Minibinder design against succinate dehydrogenase assembly factor 1

The target was mitochondrial succinate dehydrogenase assembly factor 1 from Cutaneotrichosporon.

Target sequence: MARTGLQKEVIELYRQGVRNAMSKAPDQRQAFLIHLRYNFHHPPLTSRDFTAVEFQIRKFRRTLEMLSQPSTQRIGLSQDMRDWWANEVERAHARATITEMKKAKAASS

Starting binder sequence: NEFAESLMRAFENPEDYEAIFDGQGFSKEEQKKFLSALIAEGEEFLEELEEMFEDDDDDSMTPDEKNFINEEKAKIDRLREIRDSL

This is the structural model for those sequences.
């Protein structure tokens, strides 16, 4: 699949964010990953609106630069980020439950 | 919000799930539900990582990224083992 230059830039920033989280102590890794994913999904980055995508890329890059400073070894998650992640866990479970129910229904004679 | 913190700790350190959940009086069925939710989220995160790290046109994952993916898979596998033992 071919990607646009903006999409490639977003993906590269996401990858850099994951590498940054990997550089933190184990007890901080999830905090940095949740922070990264929250900012990646709020608002969702798409290729449909170049102006909105470019603005979000600049914001995302500045956030990542700040989090990648050597002095930044621990972060706190806002209540909004914690709630978002808890909701993502619940949504993931609901999707998996539906899949399991479909498999069970298909397997019943 | 305290529940969200418990989920975060359990996902970070699957070996600590007993300290996080069992001491709070959750039934085995409730604990299985929580573990299933964490497993599902972990699997969705893995899908996101694979989508972001794999590229048909460019060099794909670095060795460090591959190791991270494998570590996340190991966490999910460990959560499954714990759930299956309940």
């Amino acid at each position: 699949m071919a990607r646009t230059g903006l999409q490639k830039e977003v993906i590269e920033l996401y990858r850099q964010g994951v590498r940054n989280a990997m550089s933190k102590a184990p007890d901080q890794r999830q905090a940095f990953l949740i922070h990264l994913r929250y900012n990646f999904h709020h608002p969702p980055l798409t290729s449909r609106d170049f102006t909105a995508v470019e603005f979000q890329i600049r914001k995302f890059r500045r956030t990542l630069e700040m989090l990648s400073q050597p002095s930044t070894q621990r972060i706190g998650l806002s209540q909004d980020m914690r709630d978002w992640w808890a909701n993502e866990v619940e949504r993931a479970h609901a999707r998996a439950t539906i899949t399991e129910m479909k498999k069970a229904k298909a397997a019943s004679s | 919000n305290e529940f969200a913190e418990s989920l975060m700790r359990a996902f970070e350190n699957p070996e600590d799930y007993e300290a996080i959940f069992d001491g709070q009086g959750f039934s085995k069925e409730e604990q299985k539900k929580f573990l299933s939710a964490l497993i599902a989220e972990g699997e969705e995160f893995l899908e996101e990582l694979e989508e972001m790290f794999e590229d048909d046109d460019d060099d794909s994952m670095t060795p460090d990224e591959k190791n991270f993916i494998n570590e996340e898979k190991a966490k999910i596998d460990r959560l499954r083992e714990i759930r299956d033992s309940l």

All structures and all gains, losses and ties described here were computed, not measured.

Trial 1 made the binder substitutions E5A, L38Y and D64E. Glu5 had formed a salt bridge with target Arg82, Leu38 had grazed target Trp85 and Val89, and Asp64 had grazed target Met22. The set was predicted to be harmless but no help, and the starting sequence remained the working design. Ala5 lost the bridge, Tyr38 rested against Trp85, and Glu64 still only brushed Met22. Gains and losses may have cancelled.

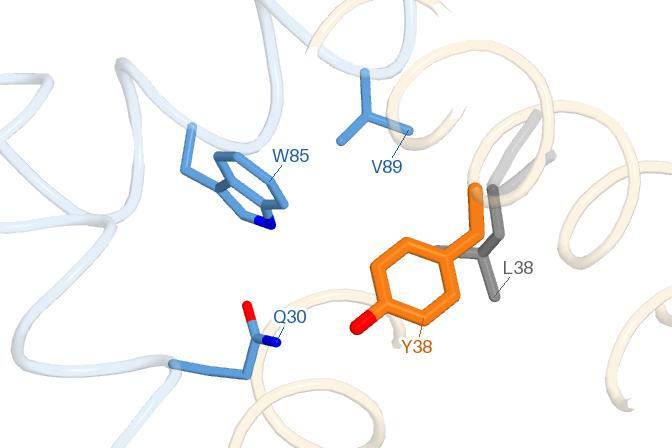
L38Y near target Gln30, Trp85 and Val89, with the old side chain gray, the new one orange and target residues blue. Here and below, any dashes link polar atoms that lie close in one sampled model; a bond that most other predictions lack is treated as absent in the text.

Trial 2 made F11L in binder helix 1, where Phe11 had leaned on target Gln30. The calculation favored it, and it entered the working design. Leu11 kept Gln30 and also reached target Trp85, so the smaller, more flexible side chain may have fitted better beside the indole ring.

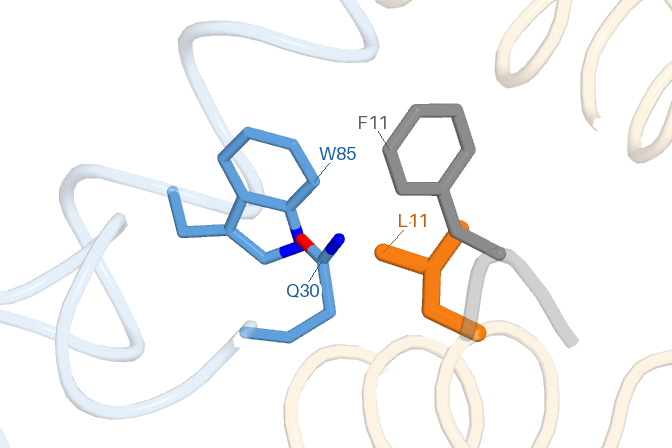
F11L with target Gln30 and Trp85.

Trial 3 combined L38M, F45Q and E65G. Leu38 had skimmed target Val89, Phe45 had lain against target Leu33 and Arg37, and Glu65 had formed salt bridges with target Arg15 and Arg19. The variant scored far below the working design and was dropped. The model could not place it reliably on the target. Losing aromatic packing, losing the bridges and putting glycine in a helix were all plausible causes.

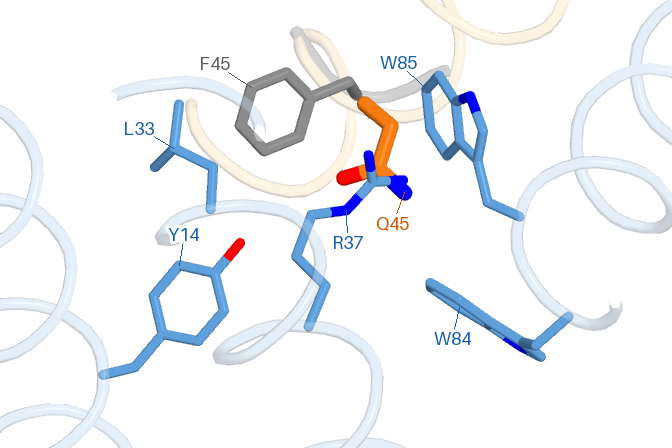
F45Q, laid onto the earlier design's pose, near target Tyr14, Leu33, Arg37 and Trp85.

Trial 4 tested E41V in binder helix 3. Glu41 had paired with target Arg37 and touched target Val89 and Ala92. The substitution was computed to be unfavorable and was not kept. Val41 held Val89 and Ala92 and added target Trp85, but this packing apparently could not replace a polar partner for Arg37.

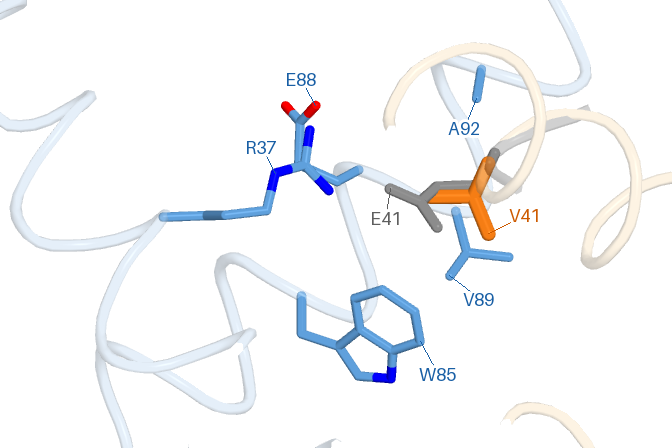
E41V with target Arg37, Trp85, Val89 and Ala92.

Trial 5 made D56I in a binder loop, where Asp56 had only brushed target Met1, Arg3 and Lys8. By the model, the variant was less likely to bind, and it was set aside. Ile56 had no lasting target contact, and binder Phe53 lost target Val18. An exposed loop beside basic residues may have been a poor place to trade an acid for a hydrophobic group.

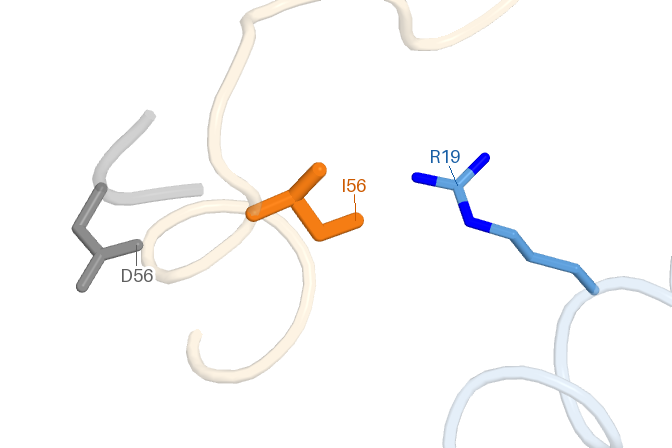
D56I, with the old binder laid onto the new pose and target Arg19 drawn.

Trial 6 made E41R, again replacing the glutamate that bridged to target Arg37 and touched Val89 and Ala92. The calculation strongly disfavored it, and Glu41 stayed. Arg41 contacted target Trp85, Glu88, Val89 and Ala92 but put a positive charge beside Arg37. Repulsion was the likely cause, and nearby binder Glu48 also lost its hydrogen bond to target His41.

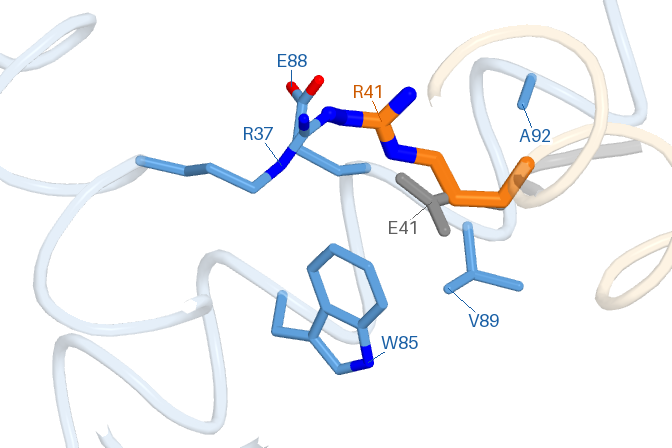
E41R with target Arg37, Trp85, Glu88, Val89 and Ala92.

Trial 7 tried A40L, where binder Ala40 had sat against target Ala92. It was predicted to be very harmful and was discarded. Leu40 touched only the same alanine, so the contacts did not explain the large drop. The two helices may have approached too closely here for a bulky side chain.

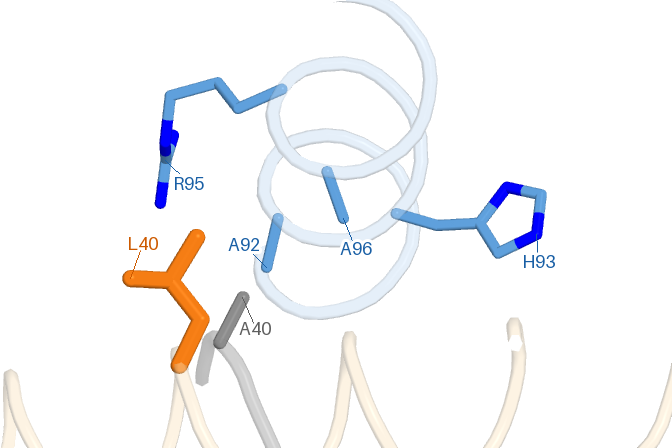
A40L with target Ala92, His93, Arg95 and Ala96.

Trial 8 made F68I in binder helix 4. Phe68 had covered target Val18, Met22 and Leu33. The variant scored above the working design and replaced it. Ile68 kept Val18 and Met22 and exchanged Leu33 for target Arg19, while binder Leu49 gained contact with Val18 and binder Glu65 packed against Arg19. Removing the ring probably let its neighbors settle closer.

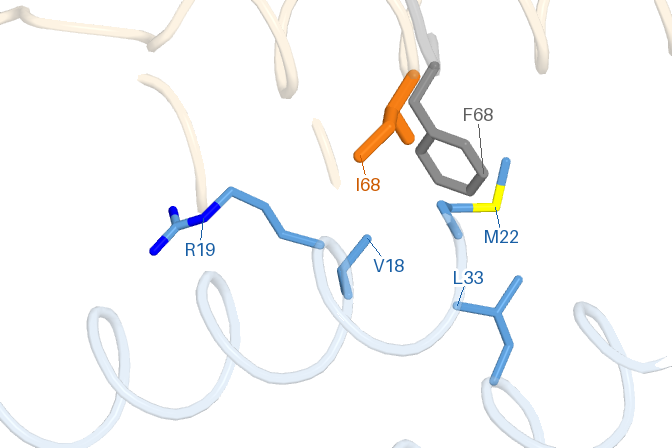
F68I with target Val18, Arg19, Met22 and Leu33.

Trial 9 combined N1S, A4V and A19E, at binder positions that had made no consistent target contact. The set was computed to be favorable, and all three were carried forward. Val4 lay against target Arg82 and Trp85, Ser1 grazed target Gln79 and Arg82, and Glu19 stayed out of contact. The added packing at position 4 was a plausible reason, though it was not tested alone.

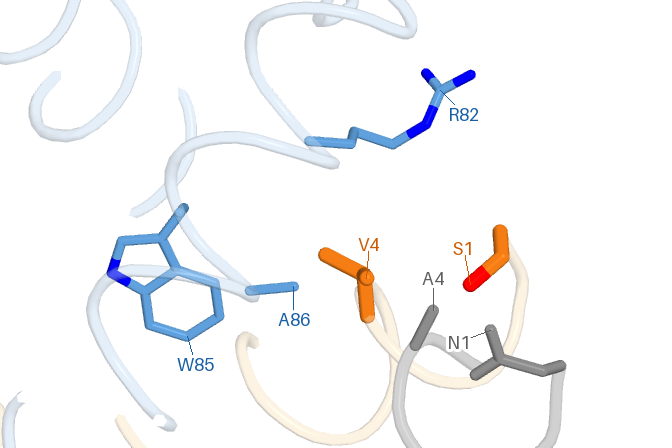
A4V and N1S with target Arg82, Trp85 and Ala86.

Trial 10 made E5D, F45L and D64E. Glu5 by then had no stable target partner, Phe45 lay against target Leu33 and Arg37, and Asp64 skimmed target Arg19. The variant was far less likely to bind, by the model, and was dropped. No dependable binding pose emerged. Since positions 5 and 64 had been changed without net harm in trial 1, suspicion fell on the loss of Phe45, also replaced in trial 3, although neither trial isolated it.

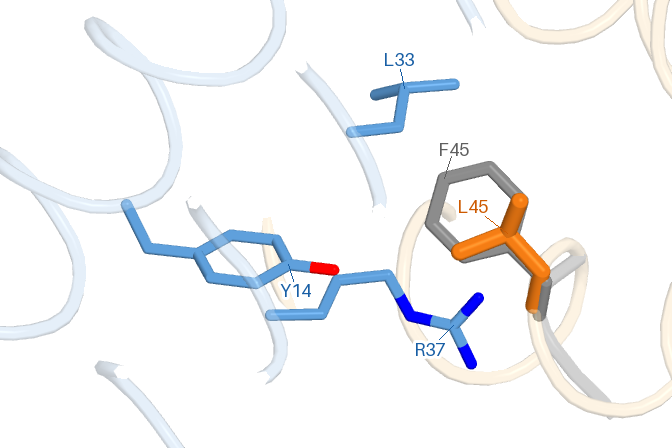
F45L, laid onto the earlier design's pose, near target Tyr14, Leu33 and Arg37.

Trial 11 combined M8I, E12N and E41Y. Met8 had touched target Gln30, Ala31, Ile34, Leu77 and Trp85. Glu12 had touched target Pro26, bridged to Arg29 and hydrogen-bonded to Gln30, while Glu41 had bridged to target Arg37 and touched Val89 and Ala92. The combination was predicted to be helpful and became the working design. Ile8 rested on Ile34 and Trp85, and Asn12 hydrogen-bonded to the backbone of target Asp27 and Gln30. Tyr41 hydrogen-bonded to Arg37 and Trp85 while packing against target Trp85, Glu88 and Val89. Binder Glu5 also regained its bridge to target Arg82. Unlike valine or arginine, tyrosine offered both packing and a polar partner for Arg37, which may have contributed, but the credit could not be divided among the substitutions.

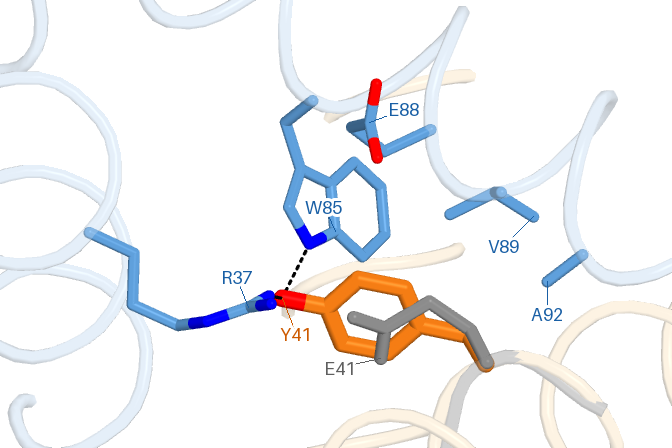
E41Y with target Arg37, Trp85, Glu88, Val89 and Ala92.

Trial 12 tested I68T, where Ile68 had contacted target Val18, Arg19 and Met22. It scored about level with the working design, which kept isoleucine. Thr68 retained only Met22, and binder Glu65 lost its bridge to Arg19. These losses had no clear cost, suggesting that compact size mattered more here than hydrophobicity.

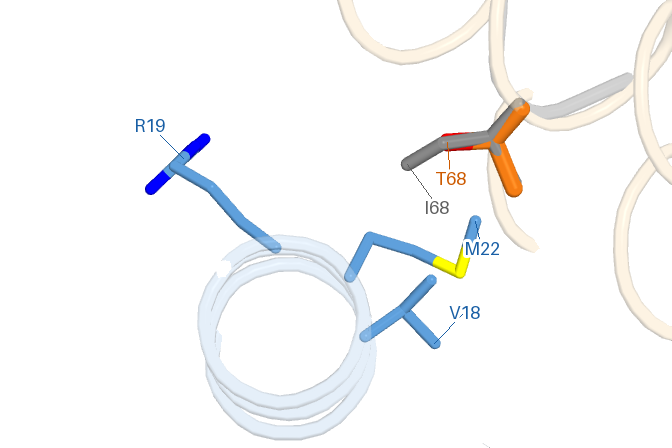
I68T with target Val18, Arg19 and Met22.

Trial 13 made E5P, I8A and E54A. Glu5 had bridged to target Arg82, Ile8 had rested on target Ile34 and Trp85, and Glu54 had had no regular partner. The calculation disfavored the set, and none was kept. Pro5 lost the bridge, Ala8 touched Trp85 and target Gln30 but not Ile34, and Ala54 grazed target Arg3. Binder Asn12 moved its hydrogen bonding to the backbone of target Pro26. Thinner packing or a proline in helix 1 could have been responsible.

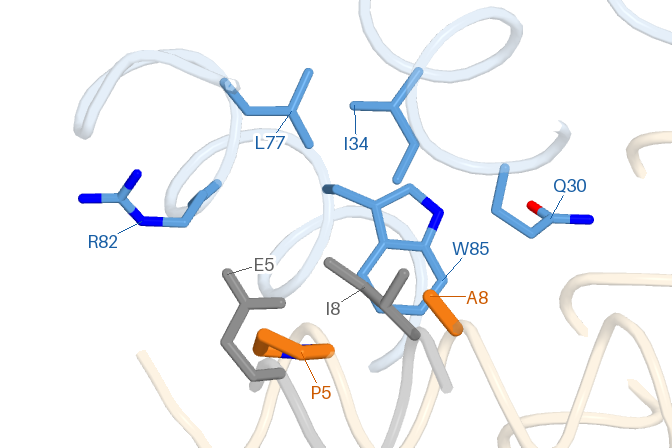
I8A and E5P with target Gln30, Ile34, Leu77, Arg82 and Trp85.

Trial 14 made I8Q alone, replacing the side chain that lay against target Ile34 and Trp85. It scored below the working design, so Ile8 stayed. Gln8 touched the same residues, but a polar amide probably suited that hydrophobic patch less well. The bridge from binder Glu5 to target Arg82 also disappeared.

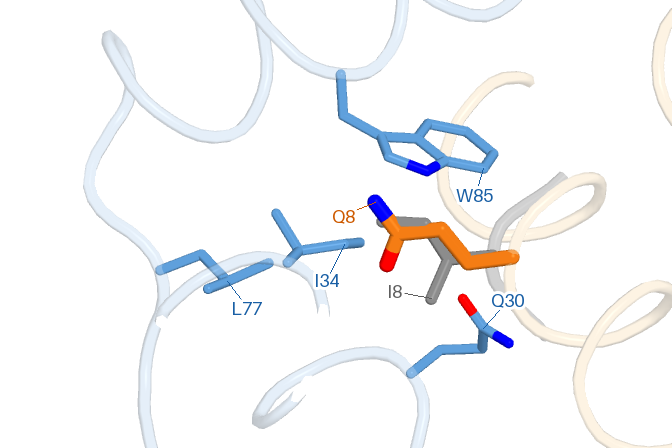
I8Q with target Gln30, Ile34, Leu77 and Trp85.

Trial 15 tried E44D. Glu44 had touched target Ala92 and formed a salt bridge with target Arg95. The substitution was computed to be neutral and was not adopted. Asp44 kept both interactions, so the shorter acid apparently reached far enough.

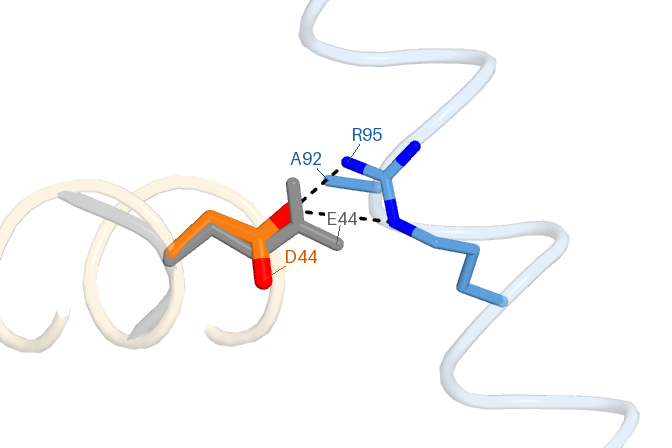
E44D with target Ala92 and Arg95.

Trial 16 made E71T, where Glu71 had paired with target Arg29. It was predicted to be harmless, with no gain, and the working design stood. Thr71 lost the bridge and only brushed target Met22, suggesting that this charge pair contributed little.

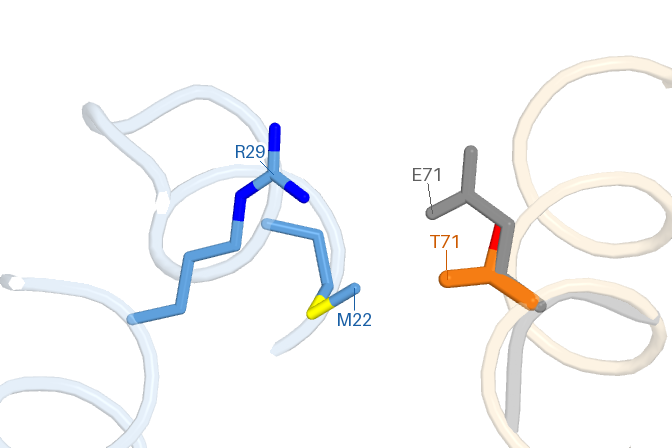
E71T with target Met22 and Arg29.

The best design came from trial 11 and carried N1S, A4V, M8I, F11L, E12N, A19E, E41Y and F68I. It scored far above the start, and its interface was predicted with confidence.

Final binder sequence: SEFVESLIRALNNPEDYEEIFDGQGFSKEEQKKFLSALIAYGEEFLEELEEMFEDDDDDSMTPDEKNIINEEKAKIDRLREIRDSL

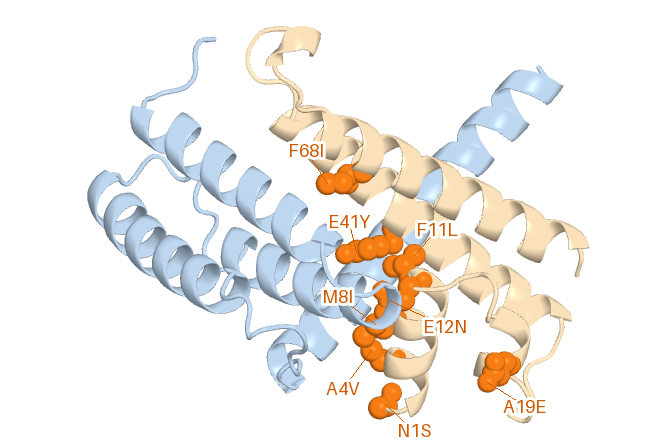
The final complex, with the target pale blue, the binder pale orange and side chains that differ from the start as orange spheres.

The predictions favored aliphatic side chains on binder helix 1. Val4, Leu7 and Ile8 gathered around target Trp85, Ile8 also reached Ile34, and leucine was preferred to phenylalanine at position 11. Binder Asn12 added hydrogen bonds to the target backbone, though it was never tested alone.

On helix 3, the predictions favored a small residue at binder position 40, a partner for target Arg37 at 41 (tyrosine in the best design, glutamate before it), and either acid at 44 facing target Arg95. Phe45 appeared worth keeping. Binder Glu48, Met52 and Phe53 held the surface around target Tyr14, Arg15 and Val18 but were never varied. On helix 4, a compact side chain was preferred at 68, Glu65 paired with target Arg15 and Arg19, and the acid at 71 was dispensable.

The calculations argued against valine or, especially, a positive charge at binder position 41, leucine at 40, glutamine at 8 and isoleucine at loop position 56. Both combinations that removed Phe45 were also strongly disfavored.